# A nanobody against a Sphingomonadales acyl-CoA thioesterase

An arginine on a strand of the Sphingomonadales acyl-CoA thioesterase offered a binder two kinds of chemistry: a charged tip to pair with and a long hydrocarbon stem to lean on. A series of nanobody variants was compared at the patch of strands and loops around it. All structures and binding outcomes described here came from prediction, and none was measured.

Target sequence: MTPFERKITATQDDIDELGHVNNAVWVRWIQDMATAHWTAVADPDHVDAYVWVVTRHEIDYLRAVLPGETVTGHTWVGEAPKGARFDRHVEFVGEDGKPRVRAKTTWAIIDKASGRPIRVPPDVAAPFLK

Starting nanobody: QVQLQESGGGLVQPGGSLRLSCAASGFTINKYAMYWVRQAPEKGLEWVSTILLGPGIPYYKDSVKGRFTVSRDNAKNTLYLQMNSLKPEDAAQYYCAREVLFGDADDPYAYRGQGTQVTVSS

Co-folded model of the target and the binder:
Amino acid sequence: MTPFERKITATQDDIDELGHVNNAVWVRWIQDMATAHWTAVADPDHVDAYVWVVTRHEIDYLRAVLPGETVTGHTWVGEAPKGARFDRHVEFVGEDGKPRVRAKTTWAIIDKASGRPIRVPPDVAAPFLK
Amino acid sequence: QVQLQESGGGLVQPGGSLRLSCAASGFTINKYAMYWVRQAPEKGLEWVSTILLGPGIPYYKDSVKGRFTVSRDNAKNTLYLQMNSLKPEDAAQYYCAREVLFGDADDPYAYRGQGTQVTVSS
């Protein structure tokens, strides 16, 4: 199974007063990785039926990223769901091969029709567990 | 405590192959990014390869890409570097290293073993 990846280049709009990519921008990029992976891999009927909400981020800020720098983001799911919750990993790596930011995000599945959390259906989870 | 033990170095002719091993203890190898670095005589440490935690996505220095393959065996807690099509400029002491987390040390390769020597000569 090939992990999902995307490249992102930092621009001046991403930079805080310390001259590096802002910690809040990283939260956005982490969530963008998850959303992109979901829409690329999931059954379209599942994308239509379900929405995911974040309940927890655990983020390690390992190395700063400067304006103009390009990072490669990788995302994968490492373990089976627990009830409504499904943990996702995201890691961003610089062109020098060194990790920049590493995250584990807990997502909860919401059934759009009912508006309620449900147990993650096995067929929803399966494409992400291989 | 973190311990790393490299092995598998030796003398090969140009174009030859070697497989390096790195036995790790004191931590779980797939929970950290791992590096291969090398040091030629009178030079500093040079980054060769990274394998990321989780599924183990590899990265390579351009000069070794296509010739070297980093991998790991999580059950044996062991990192590998398969080196093919070796060139004289690949001759060096090779180290495996565990990533240093923020605030732990200034040297990004501080957690490394004693190394294993690779010599390439005709």
């Amino acid at each position: 199974m090939t992990p999902f990846e995307r490249k992102i280049t930092a621009t001046q709009d991403d930079i805080d007063e310390l001259g590096h990519v802002n910690n809040a921008v990283w939260v956005r990029w982490i969530q963008d990785m998850a959303t992109a992976h979901w829409t690329a891999v999931a059954d379209p009927d599942h994308v239509d039926a379900y929405v995911w909400v974040v309940t927890r981020h655990e983020i390690d800020y390992l190395r700063a990223v400067l304006p103009g720098e390009t990072v490669t983001g990788h995302t994968w799911v490492g373990e089976a769901p627990k009830g409504a919750r499904f943990d996702r990993h995201v890691e961003f790596v610089g062109e020098d091969g060194k990790p920049r930011v590493r995250a584990k995000t807990t997502w909860a599945i919401i059934d759009k029709a009912s508006g309620r959390p449900i147990r993650v259906p096995p067929d929803v989870a399966a494409p992400f567990l291989k | 405590q973190v311990q790393l033990q490299e092995s598998g170095g030796g003398l090969v002719q140009p174009g030859g192959s070697l497989r390096l091993s790195c036995a790790a203890s004191g931590f779980t190898i797939n929970k950290y990014a791992m590096y291969w670095v090398r040091q030629a005589p009178e030079k500093g440490l040079e980054w060769v390869s990274t394998i990321l935690l989780g599924p183990g996505i590899p990265y390579y220095k351009d000069s070794v890409k296509g010739r070297f393959t980093v991998s790991r065996d999580n059950a044996k807690n062991t990192l590998y570097l398969q080196m093919n099509s070796l060139k004289p400029e690949d001759a060096a002491q090779y180290y495996c290293a565990r990533e240093v987390l923020f605030g732990d040390a200034d040297d990004p390769y501080a957690y490394r073993g004693q190394g294993t020597q690779v010599t390439v000569s005709s």

Residues are numbered sequentially along each chain, without an antibody numbering scheme. The arginine, target R102, formed a salt bridge with E99 in the nanobody's CDR3 and lay against L53 in CDR2. Elsewhere in CDR2, L52 covered target E91 and V93, P55 met W76, I57 touched P3 and H74, and Y59 rested on V93 and G97. The target loop from D96 to P99 was held by binder A33, Y35 and W47, with a hydrogen bond from binder T50 to the G97 backbone.

Each variant was made from the best design so far, called the parent, and judged against it.

## L53E

Replacing binder L53 with glutamate was predicted to diminish binding sharply. The leucine had rested against target R102, whereas the variant could not be placed on the target with confidence. An acid beside an arginine might look attractive, but target E91 was also nearby, and R102 already had a partner in binder E99. The mutation probably traded useful nonpolar contact for a poorly accommodated charge.

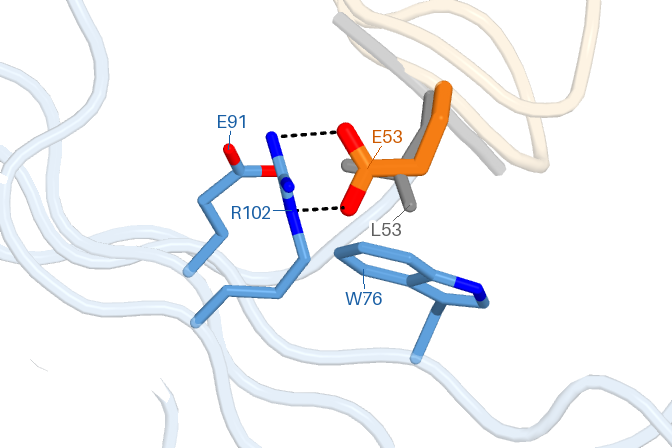
Binder L53E is shown with the old side chain in gray, the new one in orange, and target W76, E91 and R102 in blue. Throughout, dashed lines are the polar contacts of just the one model drawn; a bond that most other predictions lack is treated as absent in the text.

## L52Y

The neighboring CDR2 mutation, L52Y, was also predicted to diminish binding greatly. Leucine had fitted against the target's strand residues E91 and V93, and with tyrosine no reliable complex emerged. The longer, rigid ring may have been too large for that space. The starting design remained the parent.

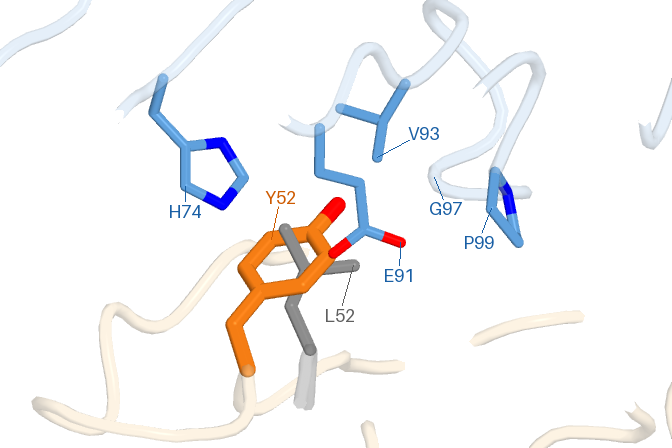
Binder L52Y is shown with target H74, E91, V93, G97 and P99.

## L53D

Aspartate at binder position 53 was predicted to diminish binding, though less severely than glutamate. Leucine's contact with target R102 again gave way to an uncertain binding arrangement, and the variant was dropped. Both acids fared poorly, suggesting a preference for nonpolar surface here, but the contacts did not explain the difference between them.

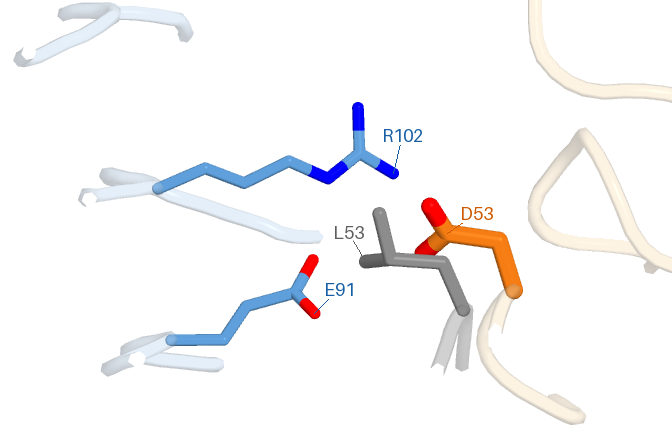
Binder L53D is shown beside target E91 and R102.

## L53P/G103W

Together, L53P in CDR2 and G103W in CDR3 were predicted to boost binding. Proline kept the contact with target R102 and added one with E91. At position 103, where glycine had made no consistent contact, tryptophan just grazed target L62.

Proline may have supplied a compact, uncharged surface while stiffening CDR2, and tryptophan gave CDR3 some reach toward another target loop. Neither could take the credit alone, since they arrived together. This variant became the parent.

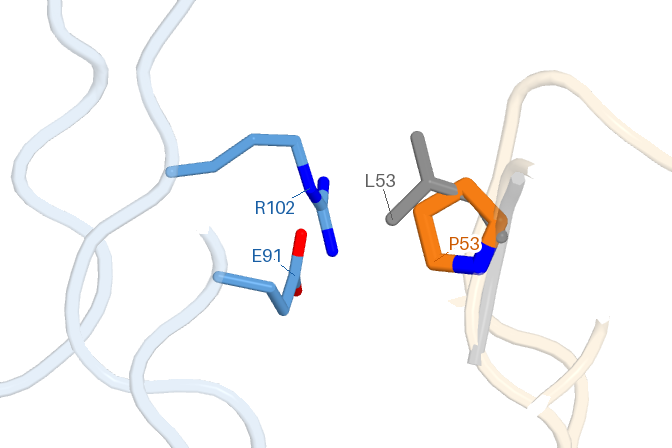
Binder L53P is shown with target E91 and R102.

## Y109V

In the new parent, the CDR3 mutation Y109V was predicted to diminish binding. Tyrosine had only brushed target K98, and valine made no lasting contact at all. So light a touch hardly explained the result, although the aromatic ring might also have supported the shape of CDR3. Y109 was retained.

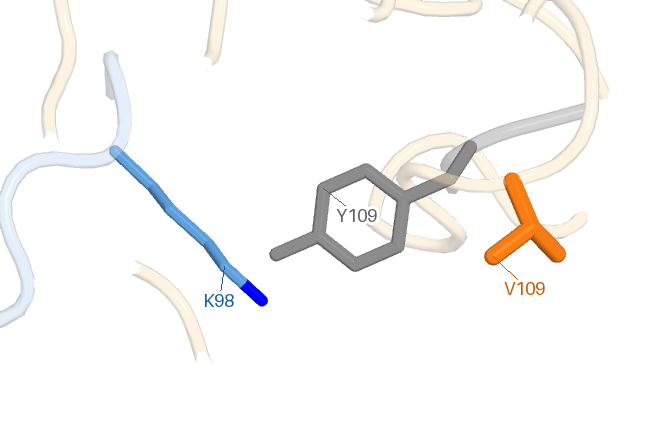
Binder Y109V is shown near target K98.

## Y35F/Y109F

Removing the hydroxyls from binder Y35 in CDR1 and Y109 in CDR3, through Y35F/Y109F, diminished predicted binding. Y35 had lain against both target K98 and P99, but F35 kept only P99. Meanwhile, F109 settled against K98 more fully than the tyrosine had.

Contact with the lysine thus shifted from one ring to the other. Either hydroxyl might have helped to position its ring or suited the polar surroundings, and the paired mutation could not show which mattered. Both tyrosines stayed.

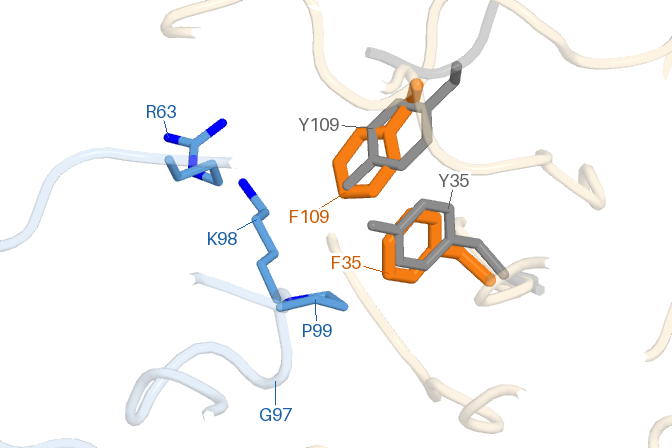
Binder Y35F/Y109F is shown with target R63, G97, K98 and P99.

## D104N

Changing an acid to its amide in CDR3, D104N, was predicted to boost binding. Aspartate had no stable contact with the target. Asparagine formed a hydrogen bond to the backbone of target A64, while its own main chain formed another with the backbone of L62.

The two side chains are almost the same size, but asparagine is neutral and can donate hydrogen bonds. That difference plausibly let CDR3 approach exposed backbone, where carbonyl oxygens would disfavor a carboxylate. N104 was carried forward with P53 and W103.

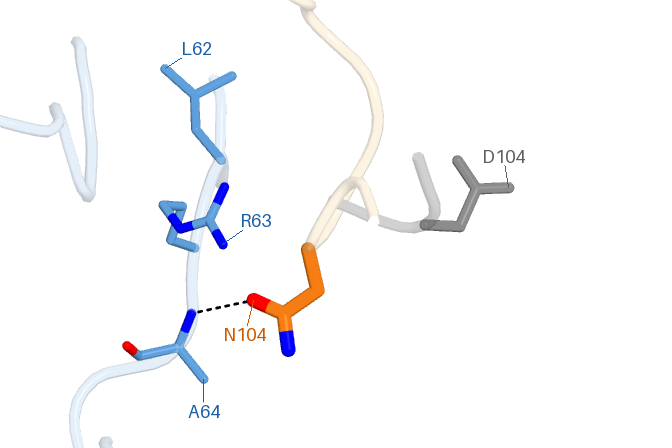
Binder D104N is shown with target L62, R63 and A64, with the old binder laid onto the new pose.

## L52E

After L52E in CDR2, predicted binding fell steeply. The parent's leucine covered target E91 and V93, while the variant had no convincing placement. Glutamate would have brought a negative charge up to another acid and a nonpolar valine. Taken with L52Y, this suggested that the position needed both hydrophobic character and moderate size, and leucine was kept.

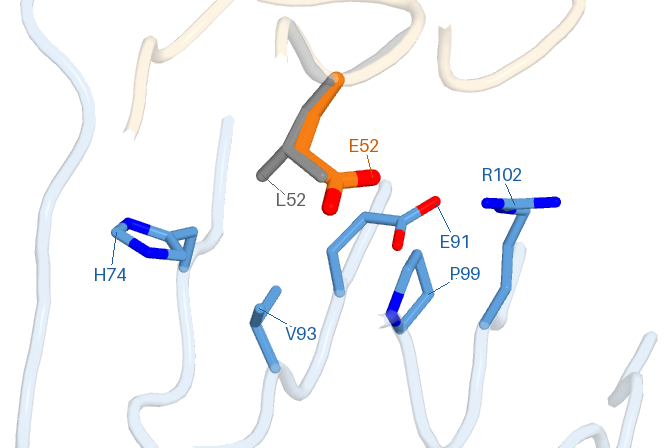
Binder L52E is laid onto the earlier design's pose, beside target H74, E91, V93, P99 and R102.

## W103Y

Exchanging tryptophan for tyrosine at binder position 103 was predicted to boost binding. In the parent, which now carried N104, W103 lay across target H20, Y61, L62, R63 and A64. Tyrosine gave up H20 but retained the stretch from Y61 to A64. Elsewhere, binder A105 gained a backbone hydrogen bond to target R63, and binder P55 gained contact with target P3.

The smaller ring may have let the nanobody seat more comfortably, so that touching less at one position improved the overall fit. The Y103 variant became the parent.

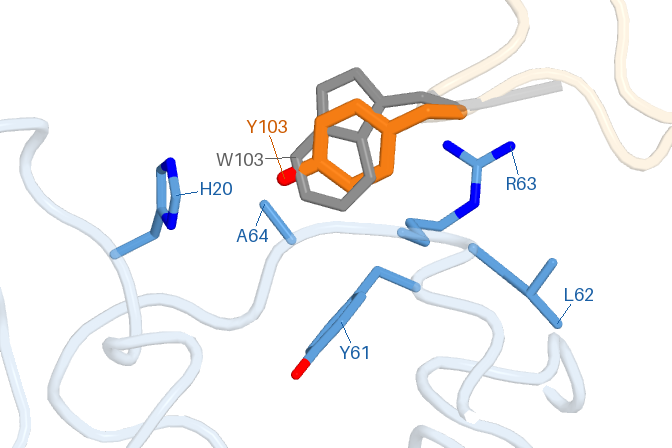
Binder W103Y is shown with target H20, Y61, L62, R63 and A64.

## N30S/A105R

The combination of N30S in CDR1 and A105R in CDR3 was predicted to diminish binding strongly. Position 30 made no persistent contact before or after. At 105, arginine lost alanine's backbone hydrogen bond to target R63 and found no replacement. Binder N104 also lost its hydrogen bonds to target L62 and A64, and binder Y103 parted from Y61.

The losses clustered around position 105, suggesting that a bulky positive residue near R63 had displaced CDR3, although a contribution from N30S could not be excluded. Neither mutation was kept.

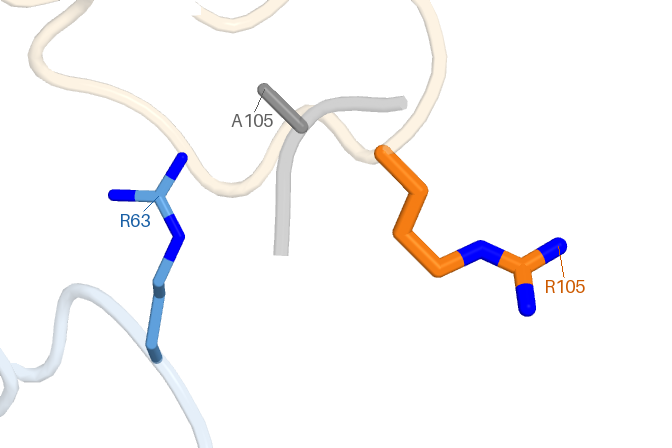
Binder A105R is shown beside target R63.

## Y35R/A105V

With Y35R/A105V, predicted binding also dropped greatly. In the parent, binder Y35 rested on target P99, and the backbone of A105 bonded to target R63. The variant yielded no dependable complex and was set aside. Arginine may have been unsuitable near target K98, or branched valine may have distorted CDR3, but this comparison could not separate the effects.

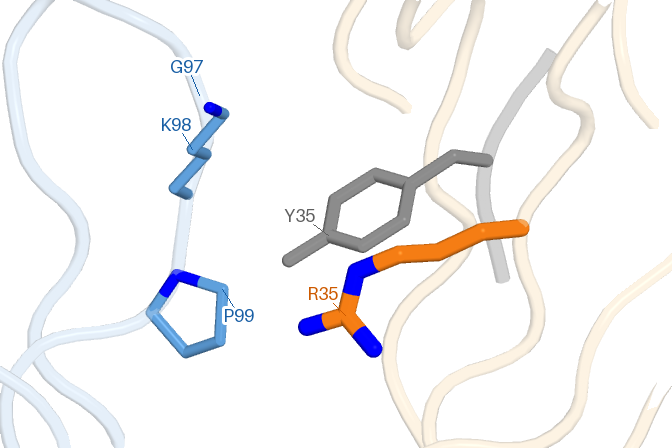
Binder Y35R is shown with target G97, K98 and P99.

## P55N

The single CDR2 mutation P55N was predicted to diminish binding severely. Proline had nestled against target P3 and W76, and with asparagine the nanobody's position became uncertain. Proline rings stack well on aromatic faces and also restrict the backbone. A flexible, polar residue probably sacrificed both advantages, and the parent was unchanged.

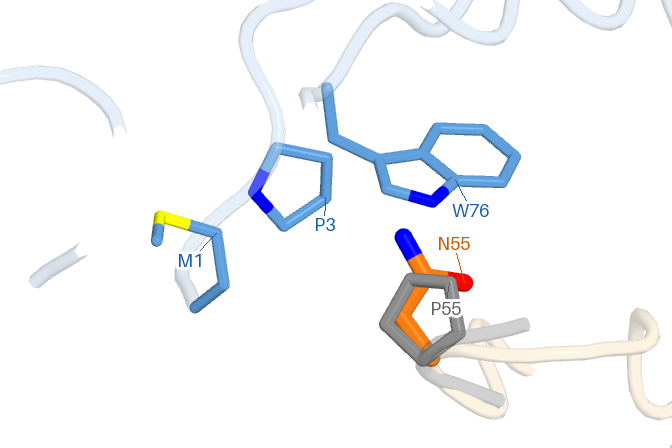
Binder P55N is shown with target M1, P3 and W76.

## N104D/P108D

Placing two aspartates in CDR3, N104D/P108D, was predicted to diminish binding. D108 preserved proline's contact with target K98 and formed salt bridges with R63 and K98, while binder V100 gained a backbone hydrogen bond to R63. However, D104 lost the hydrogen bonds to target L62 and A64, as well as the contact with R63. Binder P55, Y59 and Y103 also separated from target P3, G97 and Y61, respectively.

The new salt bridges apparently did not repay these losses. The earlier D104N result pointed to the reversal at 104 as a likely cause, leaving the effect of P108D alone unknown. The pair was not carried forward.

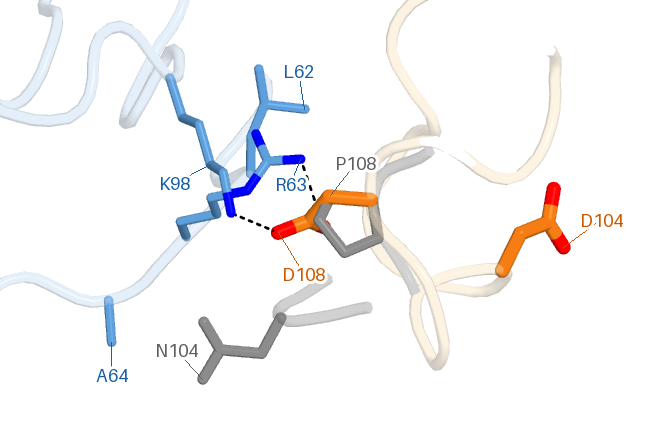
Binder N104D/P108D is shown with target L62, R63, A64 and K98.

## Y35R

On its own, Y35R in CDR1 was predicted to diminish binding sharply. Tyrosine had lain against target P99, and the arginine variant could not be reliably positioned. This mutation was therefore sufficient for a large loss without A105V, though that did not show valine to be harmless. Removing a ring from P99 and adding positive charge near target K98 offered a likely explanation. Y35 remained in the parent.

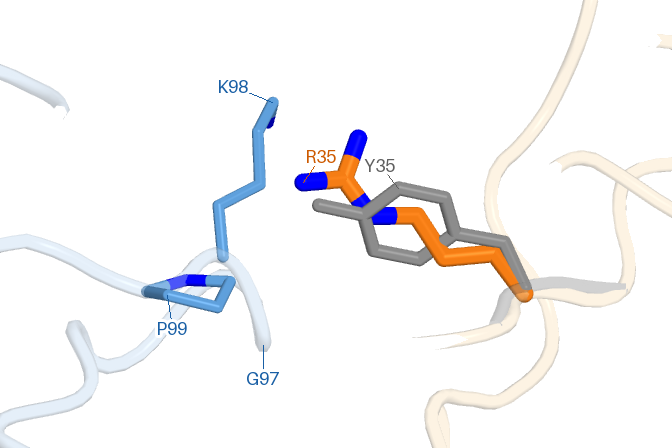
Binder Y35R is laid onto the earlier design's pose, beside target G97, K98 and P99.

## P53A

Trimming binder P53 to alanine diminished predicted binding. Proline had touched target E91 and R102, whereas alanine held neither, and binder Y59 also lost contact with target G97. Alongside the acidic variants, this suggested that position 53 needed enough nonpolar bulk to reach the strands, perhaps aided by proline's rigidity. Proline was retained.

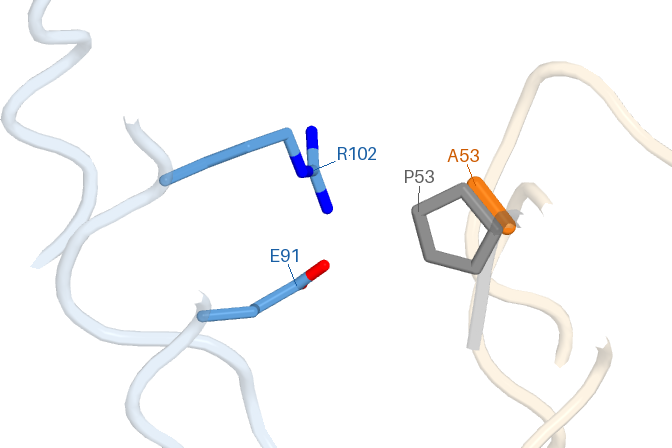
Binder P53A is shown with target E91 and R102.

## The overall best design

The best design was the W103Y variant, which differed from the start by L53P/G103Y/D104N. It was predicted to bind far better than the starting nanobody, and its interface was modelled with confidence.

Final nanobody: QVQLQESGGGLVQPGGSLRLSCAASGFTINKYAMYWVRQAPEKGLEWVSTILPGPGIPYYKDSVKGRFTVSRDNAKNTLYLQMNSLKPEDAAQYYCAREVLFYNADDPYAYRGQGTQVTVSS

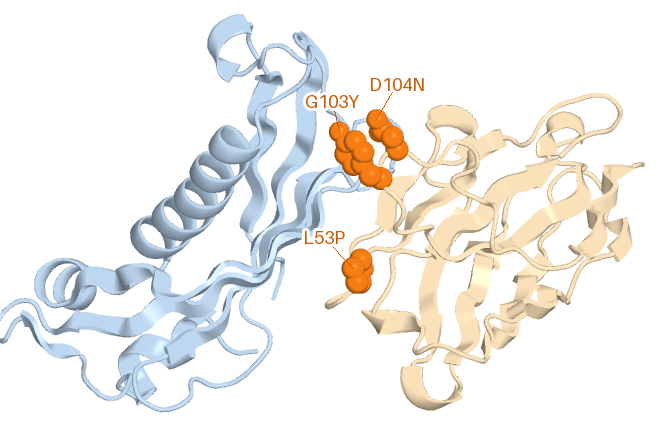
The whole final complex is shown with the target in pale blue, the binder in pale orange, and the side chains that differ from the start as orange spheres.

## What this target wants from a binder

Over the target's strands, the predictions favored compact nonpolar side chains in CDR2: leucine at 52 against E91 and V93, proline at 53 against E91 and R102, and proline at 55 against W76 and nearby P3. Binder E99 supplied the charge partner for R102, although it was never varied.

At the target loop carrying K98 and P99, the predictions favored keeping binder Y35 and Y109. Along target Y61 to A64, they favored tyrosine over tryptophan at binder position 103 and a neutral asparagine at 104 that bonded to the backbone. A small residue at 105 also appeared suitable, though it was changed only in paired mutations.

The predictions disfavored acids at binder positions 52, 53 and 104, tyrosine at 52, alanine at 53, asparagine at 55, and arginine at 35 and probably 105. Despite the site's many charged residues, close fit and backbone hydrogen bonds were better guides to predicted binding than added charge.